# Substitutions in an antibody Fv directed at SdhE

The target was the bacterial FAD assembly factor SdhE: MQVRLADYPQLRKICWNRRADALLDGAEALALYERNWRHVEPEALDGAERRLIQQLADLYGGGVLNV

The starting Fv was: VH: QVELVQSGAEVKKPGESLKISCKGSGYNFGSYSYGWVRQAPGKGLEWMGEINLLLGLTEYSPSFQGQVTISADKSISTAYLQWSSLKASDTAMYYCARLESEIFAPEYWGQGTLVTVSS VL: DIALTQPASVSGSPGQSITISCTGTSSDDRLLDSVSWYQQHPGKAPKLMIYEVSNRPSGVSNRFSGSKSGNTASLTISGLQAEDEADYYCSSRDDKTFKSVFGGGTKLTVL

Predicted starting complex, target first:
Amino acid sequence: MQVRLADYPQLRKICWNRRADALLDGAEALALYERNWRHVEPEALDGAERRLIQQLADLYGGGVLNV
Amino acid sequence: QVELVQSGAEVKKPGESLKISCKGSGYNFGSYSYGWVRQAPGKGLEWMGEINLLLGLTEYSPSFQGQVTISADKSISTAYLQWSSLKASDTAMYYCARLESEIFAPEYWGQGTLVTVSS
Amino acid sequence: DIALTQPASVSGSPGQSITISCTGTSSDDRLLDSVSWYQQHPGKAPKLMIYEVSNRPSGVSNRFSGSKSGNTASLTISGLQAEDEADYYCSSRDDKTFKSVFGGGTKLTVL
């Protein structure tokens, strides 16, 4: 799946060095979340971003978030 | 088969503590969110709160914030609902439910735990 | 404050169609984009009938349909049968606050 960076505030924050209109591969997006989780504020995730992370974990992480 | 089995009915007195359980089987327990729903006798459904095990988050409805504790133990695939001091008004049926992974709506429900609090 | 208002009861005869409404108190009608509907028979756990306004889970009869218009969601049951007699609840979640709520419930009587 493809992930639009502009739609997801926490992902955009951890990808500060990329264009806001960038499209990420789903596996890459999951890896970025997992690698940078210390910079994510989980309680501030909006509903769309919570759904995204759940979907990425299901599709690419075997239902697990390695953080 | 996805299955949620709740602990048995409880008869308690005001002021006692209680922890009821919801054990999931047939799937990866830690990948989902679990909600708790109260139904007082003859009344409607009330959302109490939820625990998201993937993200490690707990959310409470405002009416239940500070009134109950929602927790889980992934090693035994079990979610919990807990009171430190029961009131007669806590008499109700309590349901747990596994939330659907994309929409976070209650999809699979436990059979319910009847809690009766009376002197 | 998010609340969902349902009629206390509705009734219909076998073979008729009926509609149960669910009205939000918020001016933000996107609250109802996540509306779900639950059926509960006496002594039983609720069963998910409709999610995200109009989607039916596998195994739910196509006699059940959902829709919304503005700040009101609707559950429509066509070809009423005796087994449809139950309590029906709408539910929604605010995507910003991640808080969920149930409507007060509607008792459906099949006469």

Binder residues carry H: or L: for the heavy or light chain, and target residues have no prefix. Numbering is sequential along each chain. All structures and binding outcomes here were computed, and none came from an assay.

The site was mostly helical, with basic R50 and R51 and acidic E43 and D58. CDR-H2 supplied three leucines, H:L54, H:L55 and H:L57, against a surface including W37, P42, I53, V64 and L65. H:E59 formed a salt bridge with R50, and H:S31 hydrogen-bonded to Q54 and the G63 backbone. CDR-H3 and CDR-L3 together covered G47, R50, R51 and Q54. Each trial was compared with the reference, meaning the best design so far.

## Trial 1: L:F98Q

L:F98, in CDR-L3, rested against G47 and R50. With glutamine in its place, predicted affinity was about unchanged. L:Q98 touched only R50, suggesting that the ring's contact with G47 contributed little.

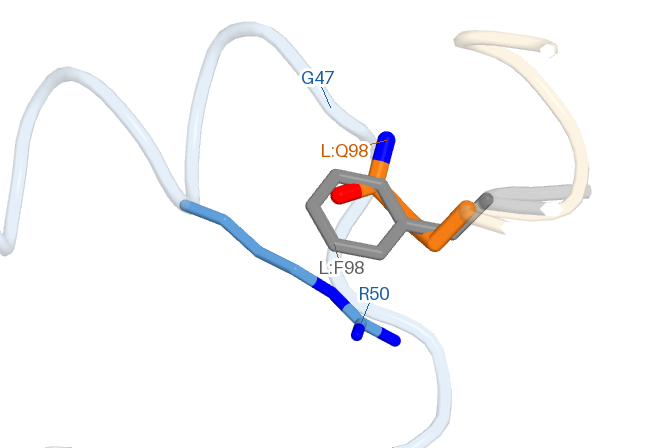
L:F98Q beside G47 and R50, with the old side chain gray, the new one orange and target residues blue. Dashes in these pictures mark polar contacts in a single prediction; some don't hold up in repeat predictions, and the text doesn't count them.

## Trial 2: H:F104W and L:D95S

H:F104, in CDR-H3, lay against R51 and Q54. L:D95, in CDR-L3, made a salt bridge with R51 and a backbone hydrogen bond with G47. The substitutions reduced predicted affinity. Tryptophan touched R50 instead, and serine kept only the backbone bond. Losing both R51 contacts was a plausible cause, though neither substitution was isolated.

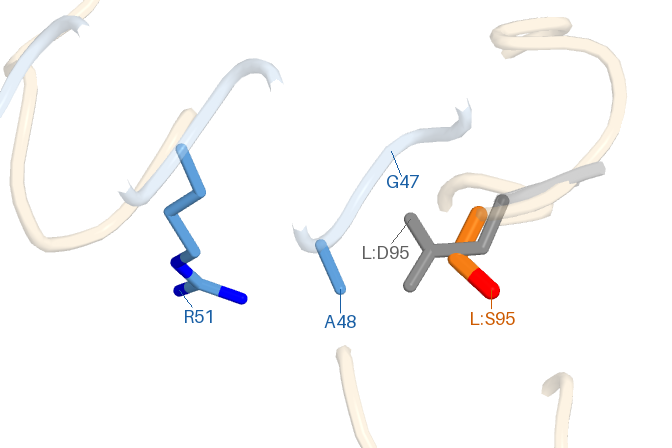
L:D95S with G47, A48 and R51.

## Trial 3: H:L55Q and L:D95Y

H:L55 nestled among W37, L45, R50 and I53, while L:D95 paired with R51 and bonded to G47. Together the substitutions pushed modelled binding sharply downward. Neither new residue could be placed reliably. A polar amide may have suited the largely hydrophobic patch poorly, but the tyrosine could also have been responsible.

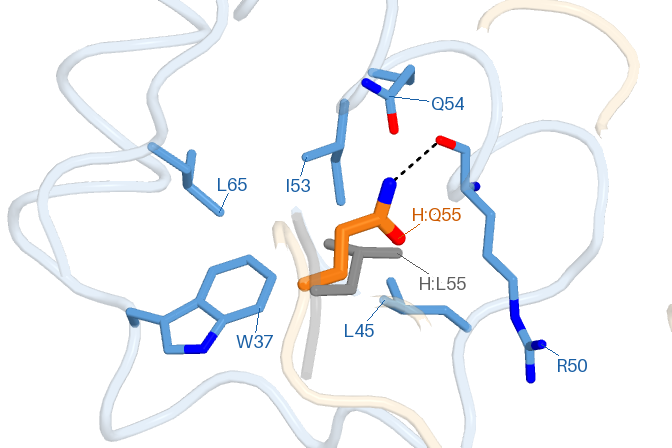
H:L55Q with W37, L45, R50 and I53.

## Trial 4: H:L54N and H:S101T

H:L54 contacted Q54, A57, V64 and L65, and H:S101, in CDR-H3, touched Q54. Against the reference, the pair was predicted to make a far poorer binder. Asparagine hydrogen-bonded to Q54 and the G63 and L65 backbones but lost A57 and V64. Threonine added packing and a hydrogen bond at D58. The new bonds may not have repaid the cost of burying polar groups and losing hydrophobic contact.

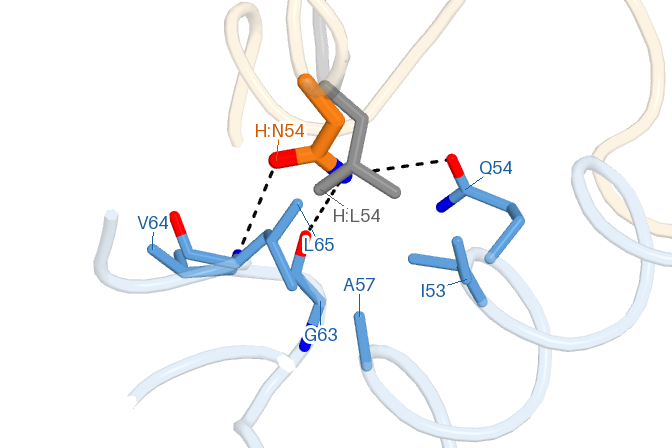
H:L54N with Q54, A57, G63, V64 and L65.

## Trial 5: H:F104S and L:F98D

H:F104 covered R51 and Q54, and L:F98 covered G47 and R50. Once both were replaced, computed affinity stayed about level. Aspartate kept its position's contacts and formed salt bridges with both arginines, while serine touched only R51 and H:L55 lost L45. Charge pairing may have offset the reduced packing.

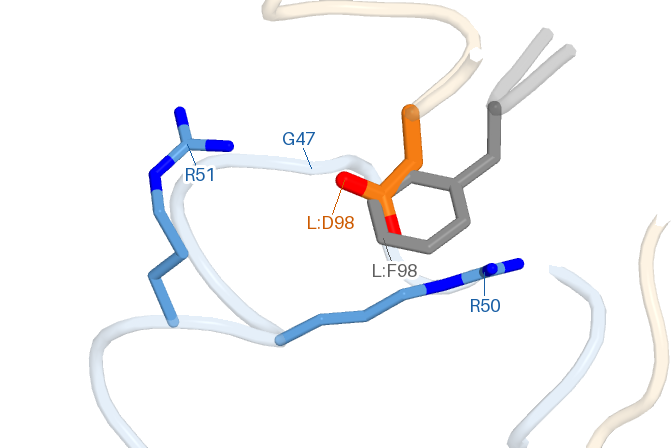
L:F98D with G47, R50 and R51.

## Trial 6: L:F98Y

This substitution added a hydroxyl to the ring lying against G47 and R50. It reduced predicted affinity for the target. Tyrosine touched the same two residues, so the contacts did not explain the loss.

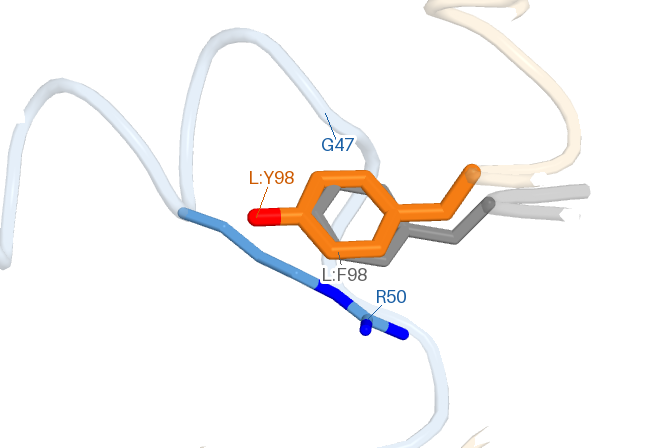
L:F98Y with G47 and R50.

## Trial 7: L:D95F

Phenylalanine replaced the aspartate that engaged R51 and the G47 backbone. This moved modelled binding downward. The ring leaned on R51, and the H:E102 backbone gained a hydrogen bond to that arginine. Both original interactions of L:D95 were gone, which probably outweighed these gains.

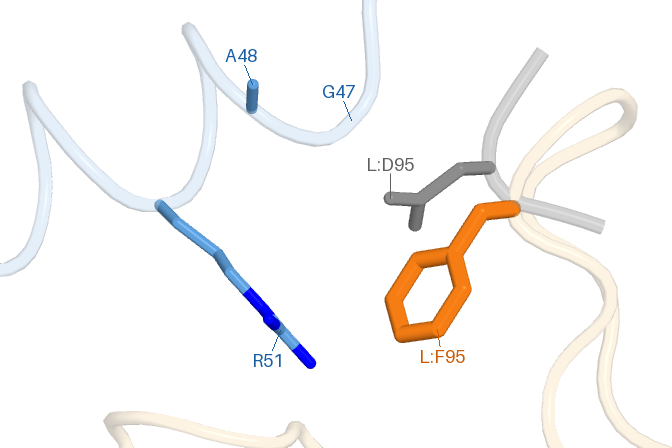
L:D95F with G47, A48 and R51.

## Trial 8: H:A105V

H:A105, in CDR-H3, had no persistent contact with the target. Valine was predicted to make a better binder, and this design became the reference. H:V105 made no lasting contact either, but H:E102 now touched Q55 and lay near the like-charged D58. The benefit was probably indirect, perhaps from the branched side chain reshaping or steadying the loop.

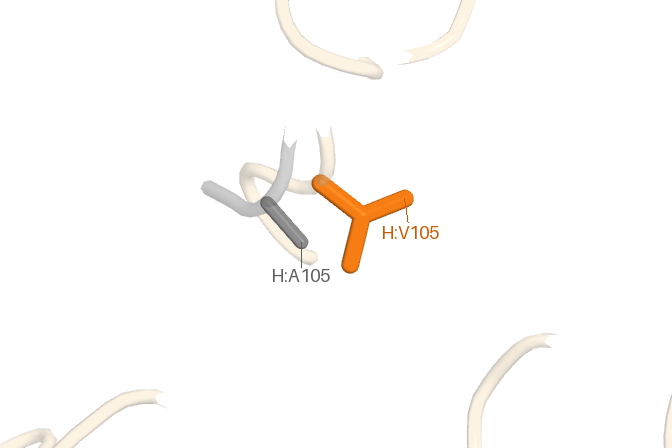
H:A105V, with no target residue near enough to draw.

## Trial 9: H:S101L

In the new reference, H:S101 touched Q54 and hydrogen-bonded to D58. With leucine there, expected affinity was much the same. Leucine packed against D58 and bonded to Q54 through its backbone, while H:F104 gained R50, apparently an even exchange.

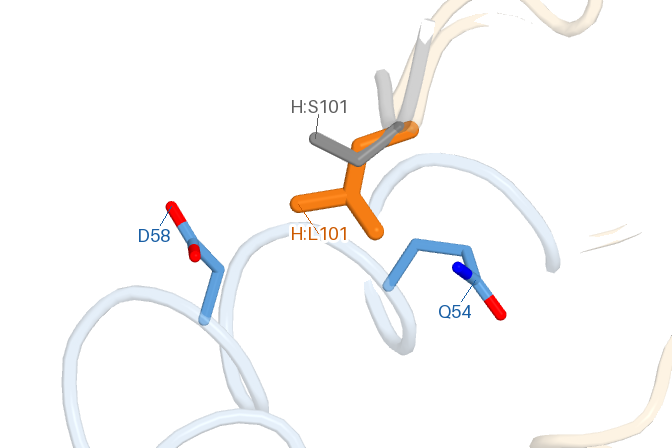
H:S101L with Q54 and D58.

## Trial 10: L:D95W

In this reference, L:D95 made only its salt bridge with R51. The substitution was about neutral for predicted affinity. Tryptophan lay against G47 and R51 and made the backbone bond to G47, while L:F98 lost a contact with D46. The G47 interactions, which phenylalanine had lacked in the earlier background, may have compensated for the missing charge.

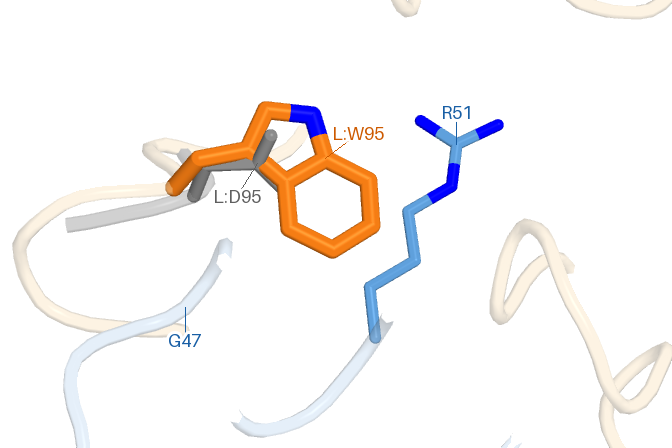
L:D95W with G47 and R51.

## Trial 11: H:F104R

Arginine replaced the ring that sat against R51 and Q54. Modelled binding hardly moved. H:R104 only grazed R51, and H:E102 was no longer close to D58. Either the ring contributed little, or reduced charge repulsion balanced its loss.

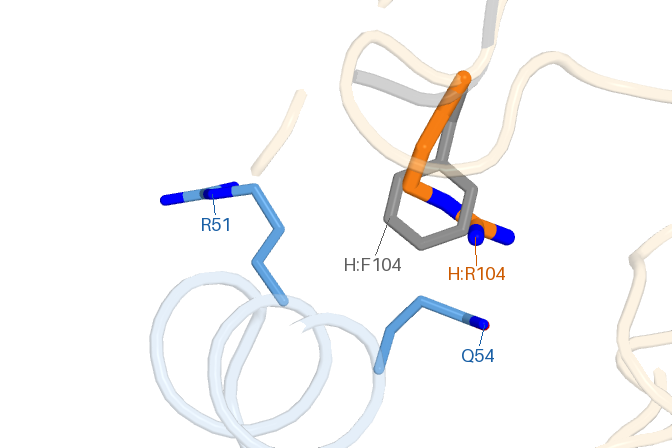
H:F104R with R51 and Q54.

## Trial 12: H:L54M

H:L54 sat against Q54, A57, V64 and L65. Methionine was predicted to leave the binder on a par with the reference. It kept all these contacts except V64, suggesting that a flexible hydrophobic side chain of similar size could serve equally.

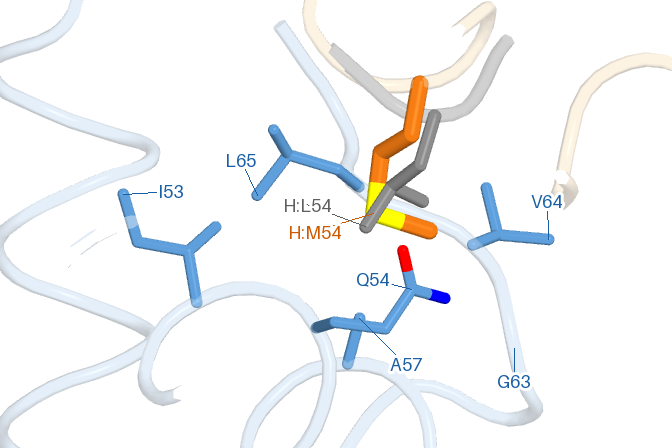
H:L54M with Q54, A57, V64 and L65.

## Trial 13: H:E102S

H:E102, in CDR-H3, touched Q55 and held its negative charge near D58. Once serine was in the sequence, predicted affinity was higher, and the design became the reference. Serine only brushed R51 in this model, so the gain more likely came from relieving repulsion than from new contact.

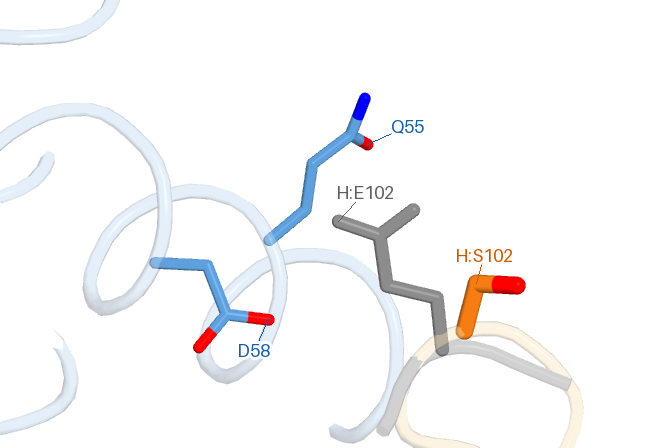
H:E102S with Q55 and D58.

## Trial 14: H:L57Y and H:E100M

H:L57 contacted P42, E43 and R50, while H:E100, in CDR-H3, had no stable target contact. The substitutions enhanced predicted affinity, and both entered the reference.

Tyrosine kept the same three partners, and methionine made no stable contact. Nearby, H:N52 gained a hydrogen bond to Q54, the H:T58 backbone gained one to E43, and H:E59 packed against R50. Packing was lost between H:S31 and G63, H:L55 and L45, and H:S101 and Q54. CDR-H2 may have seated more favorably, but the credit could not be divided between the substitutions.

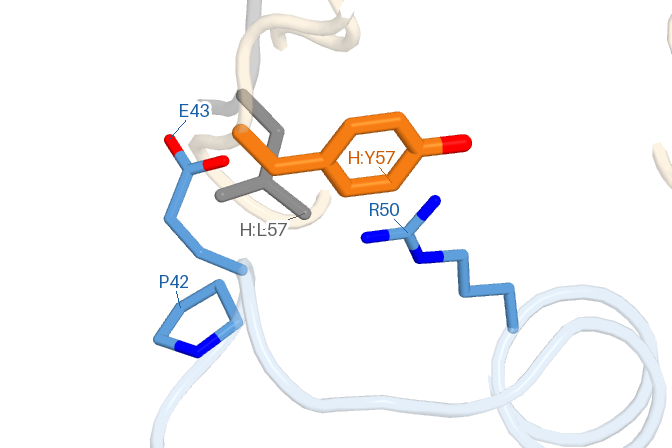
H:L57Y with P42, E43 and R50.

## Trial 15: H:L54M

Methionine was tried again, now where H:L54 touched Q54, V64 and L65. It pushed computed binding in neither direction. It kept those contacts and added A57, again consistent with the two side chains being interchangeable here.

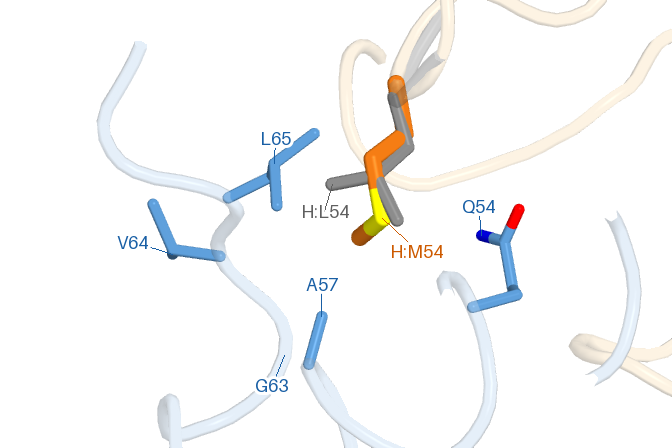
H:L54M with Q54, A57, G63, V64 and L65.

## Trial 16: H:T58R and H:F104H

H:T58, in CDR-H2, bonded to E43 through its backbone, and H:F104 now touched R50, R51 and Q54. The pair was predicted to leave a much poorer binder. Arginine kept the backbone bond, histidine retained only R51, and H:S101 gained a hydrogen bond to Q54. Reduced packing at H:104 had been tolerated earlier, so added positive charge at a site containing two arginines may have contributed, though this was not tested alone.

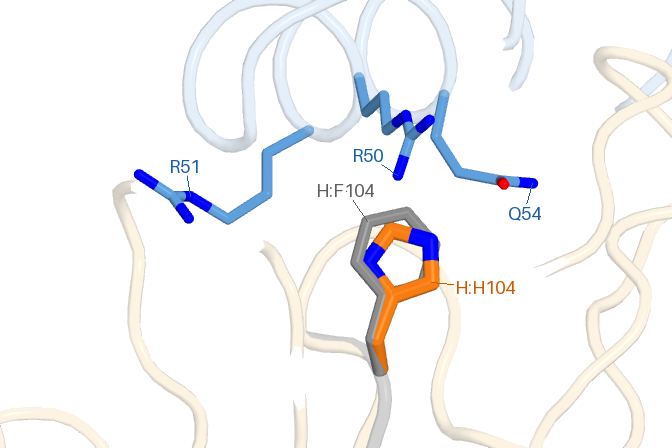
H:F104H with R50, R51 and Q54.

## Trial 17: H:L54Y

Tyrosine replaced the leucine facing Q54, V64 and L65. With it in place, predicted affinity was far lower. The ring kept those partners and also reached A57 and G63, so lost contact was not the explanation. It may have crowded the site or buried its hydroxyl unfavorably.

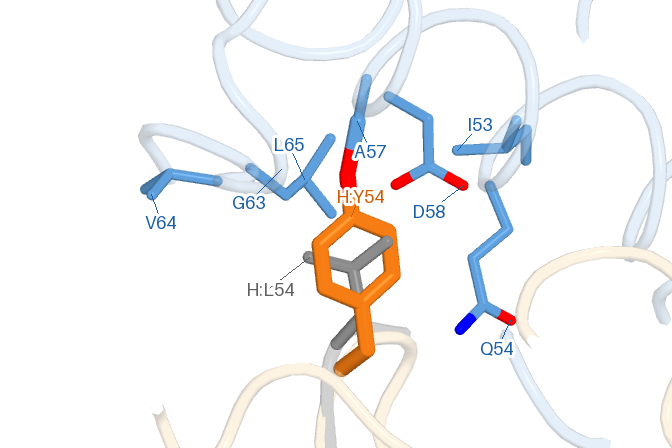
H:L54Y with Q54, A57, G63, V64 and L65.

## Trial 18: H:L55I and H:Y57W

H:L55 touched W37, R50 and I53, and H:Y57 touched P42, E43 and R50. The substitutions were roughly neutral for modelled affinity. Both positions kept their partners, H:S101 gained a hydrogen bond to Q54, and L:D95 lost its packing against G47. Preserving aliphatic and aromatic character, respectively, appeared sufficient.

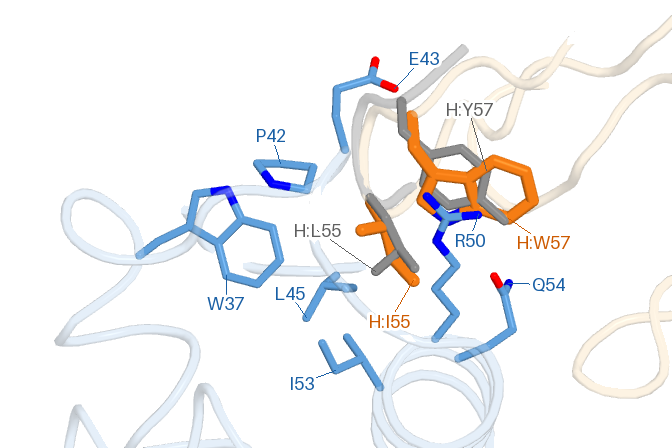
H:L55I and H:Y57W with W37, P42, E43, R50 and I53.

## The final design

The best design came from trial 14 and carried H:L57Y, H:E100M, H:E102S and H:A105V. It was predicted to bind far better than the starting Fv, with a confidently modelled interface.

Its sequence was: VH: QVELVQSGAEVKKPGESLKISCKGSGYNFGSYSYGWVRQAPGKGLEWMGEINLLLGYTEYSPSFQGQVTISADKSISTAYLQWSSLKASDTAMYYCARLMSSIFVPEYWGQGTLVTVSS VL: DIALTQPASVSGSPGQSITISCTGTSSDDRLLDSVSWYQQHPGKAPKLMIYEVSNRPSGVSNRFSGSKSGNTASLTISGLQAEDEADYYCSSRDDKTFKSVFGGGTKLTVL

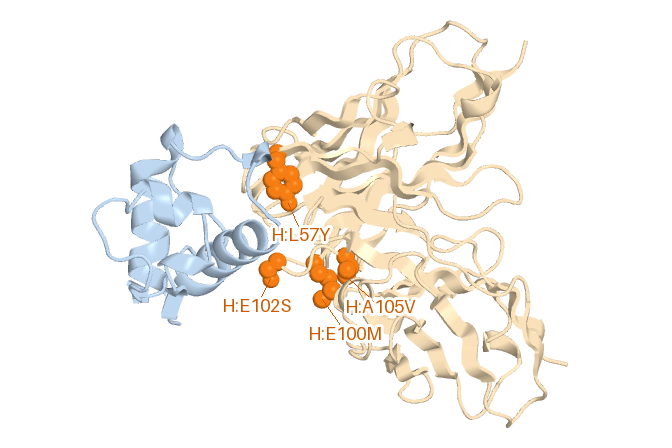
The final complex, with the target pale blue, the binder pale orange and side chains that differ from the start as orange spheres.

## What SdhE wanted from a binder

The predictions favored an interface carried largely by CDR-H2. They preferred leucine or methionine at H:54, facing Q54 and L65, and an aliphatic residue at H:55, facing W37 and I53. An aromatic at H:57, over P42, E43 and R50, was favored in combination with H:M100. Around this core, H:S31 and H:N52 bonded to Q54 and H:E59 paired with R50, although none of these was varied.

In CDR-H3, the predictions favored valine at H:105 and a small, uncharged residue at H:102 in place of an acid near D58. They accepted serine or leucine at H:101, phenylalanine or arginine at H:104, and phenylalanine or glutamine at L:98. At L:95, they favored aspartate paired with R51, with tryptophan a tolerated alternative.

The clearest substitutions to avoid were H:L54Y, L:F98Y and L:D95F, each predicted to weaken binding alone. Polar amides at H:54 or H:55, H:T58R with H:F104H, and H:F104W with L:D95S were also disfavored, but only on the evidence of paired substitutions.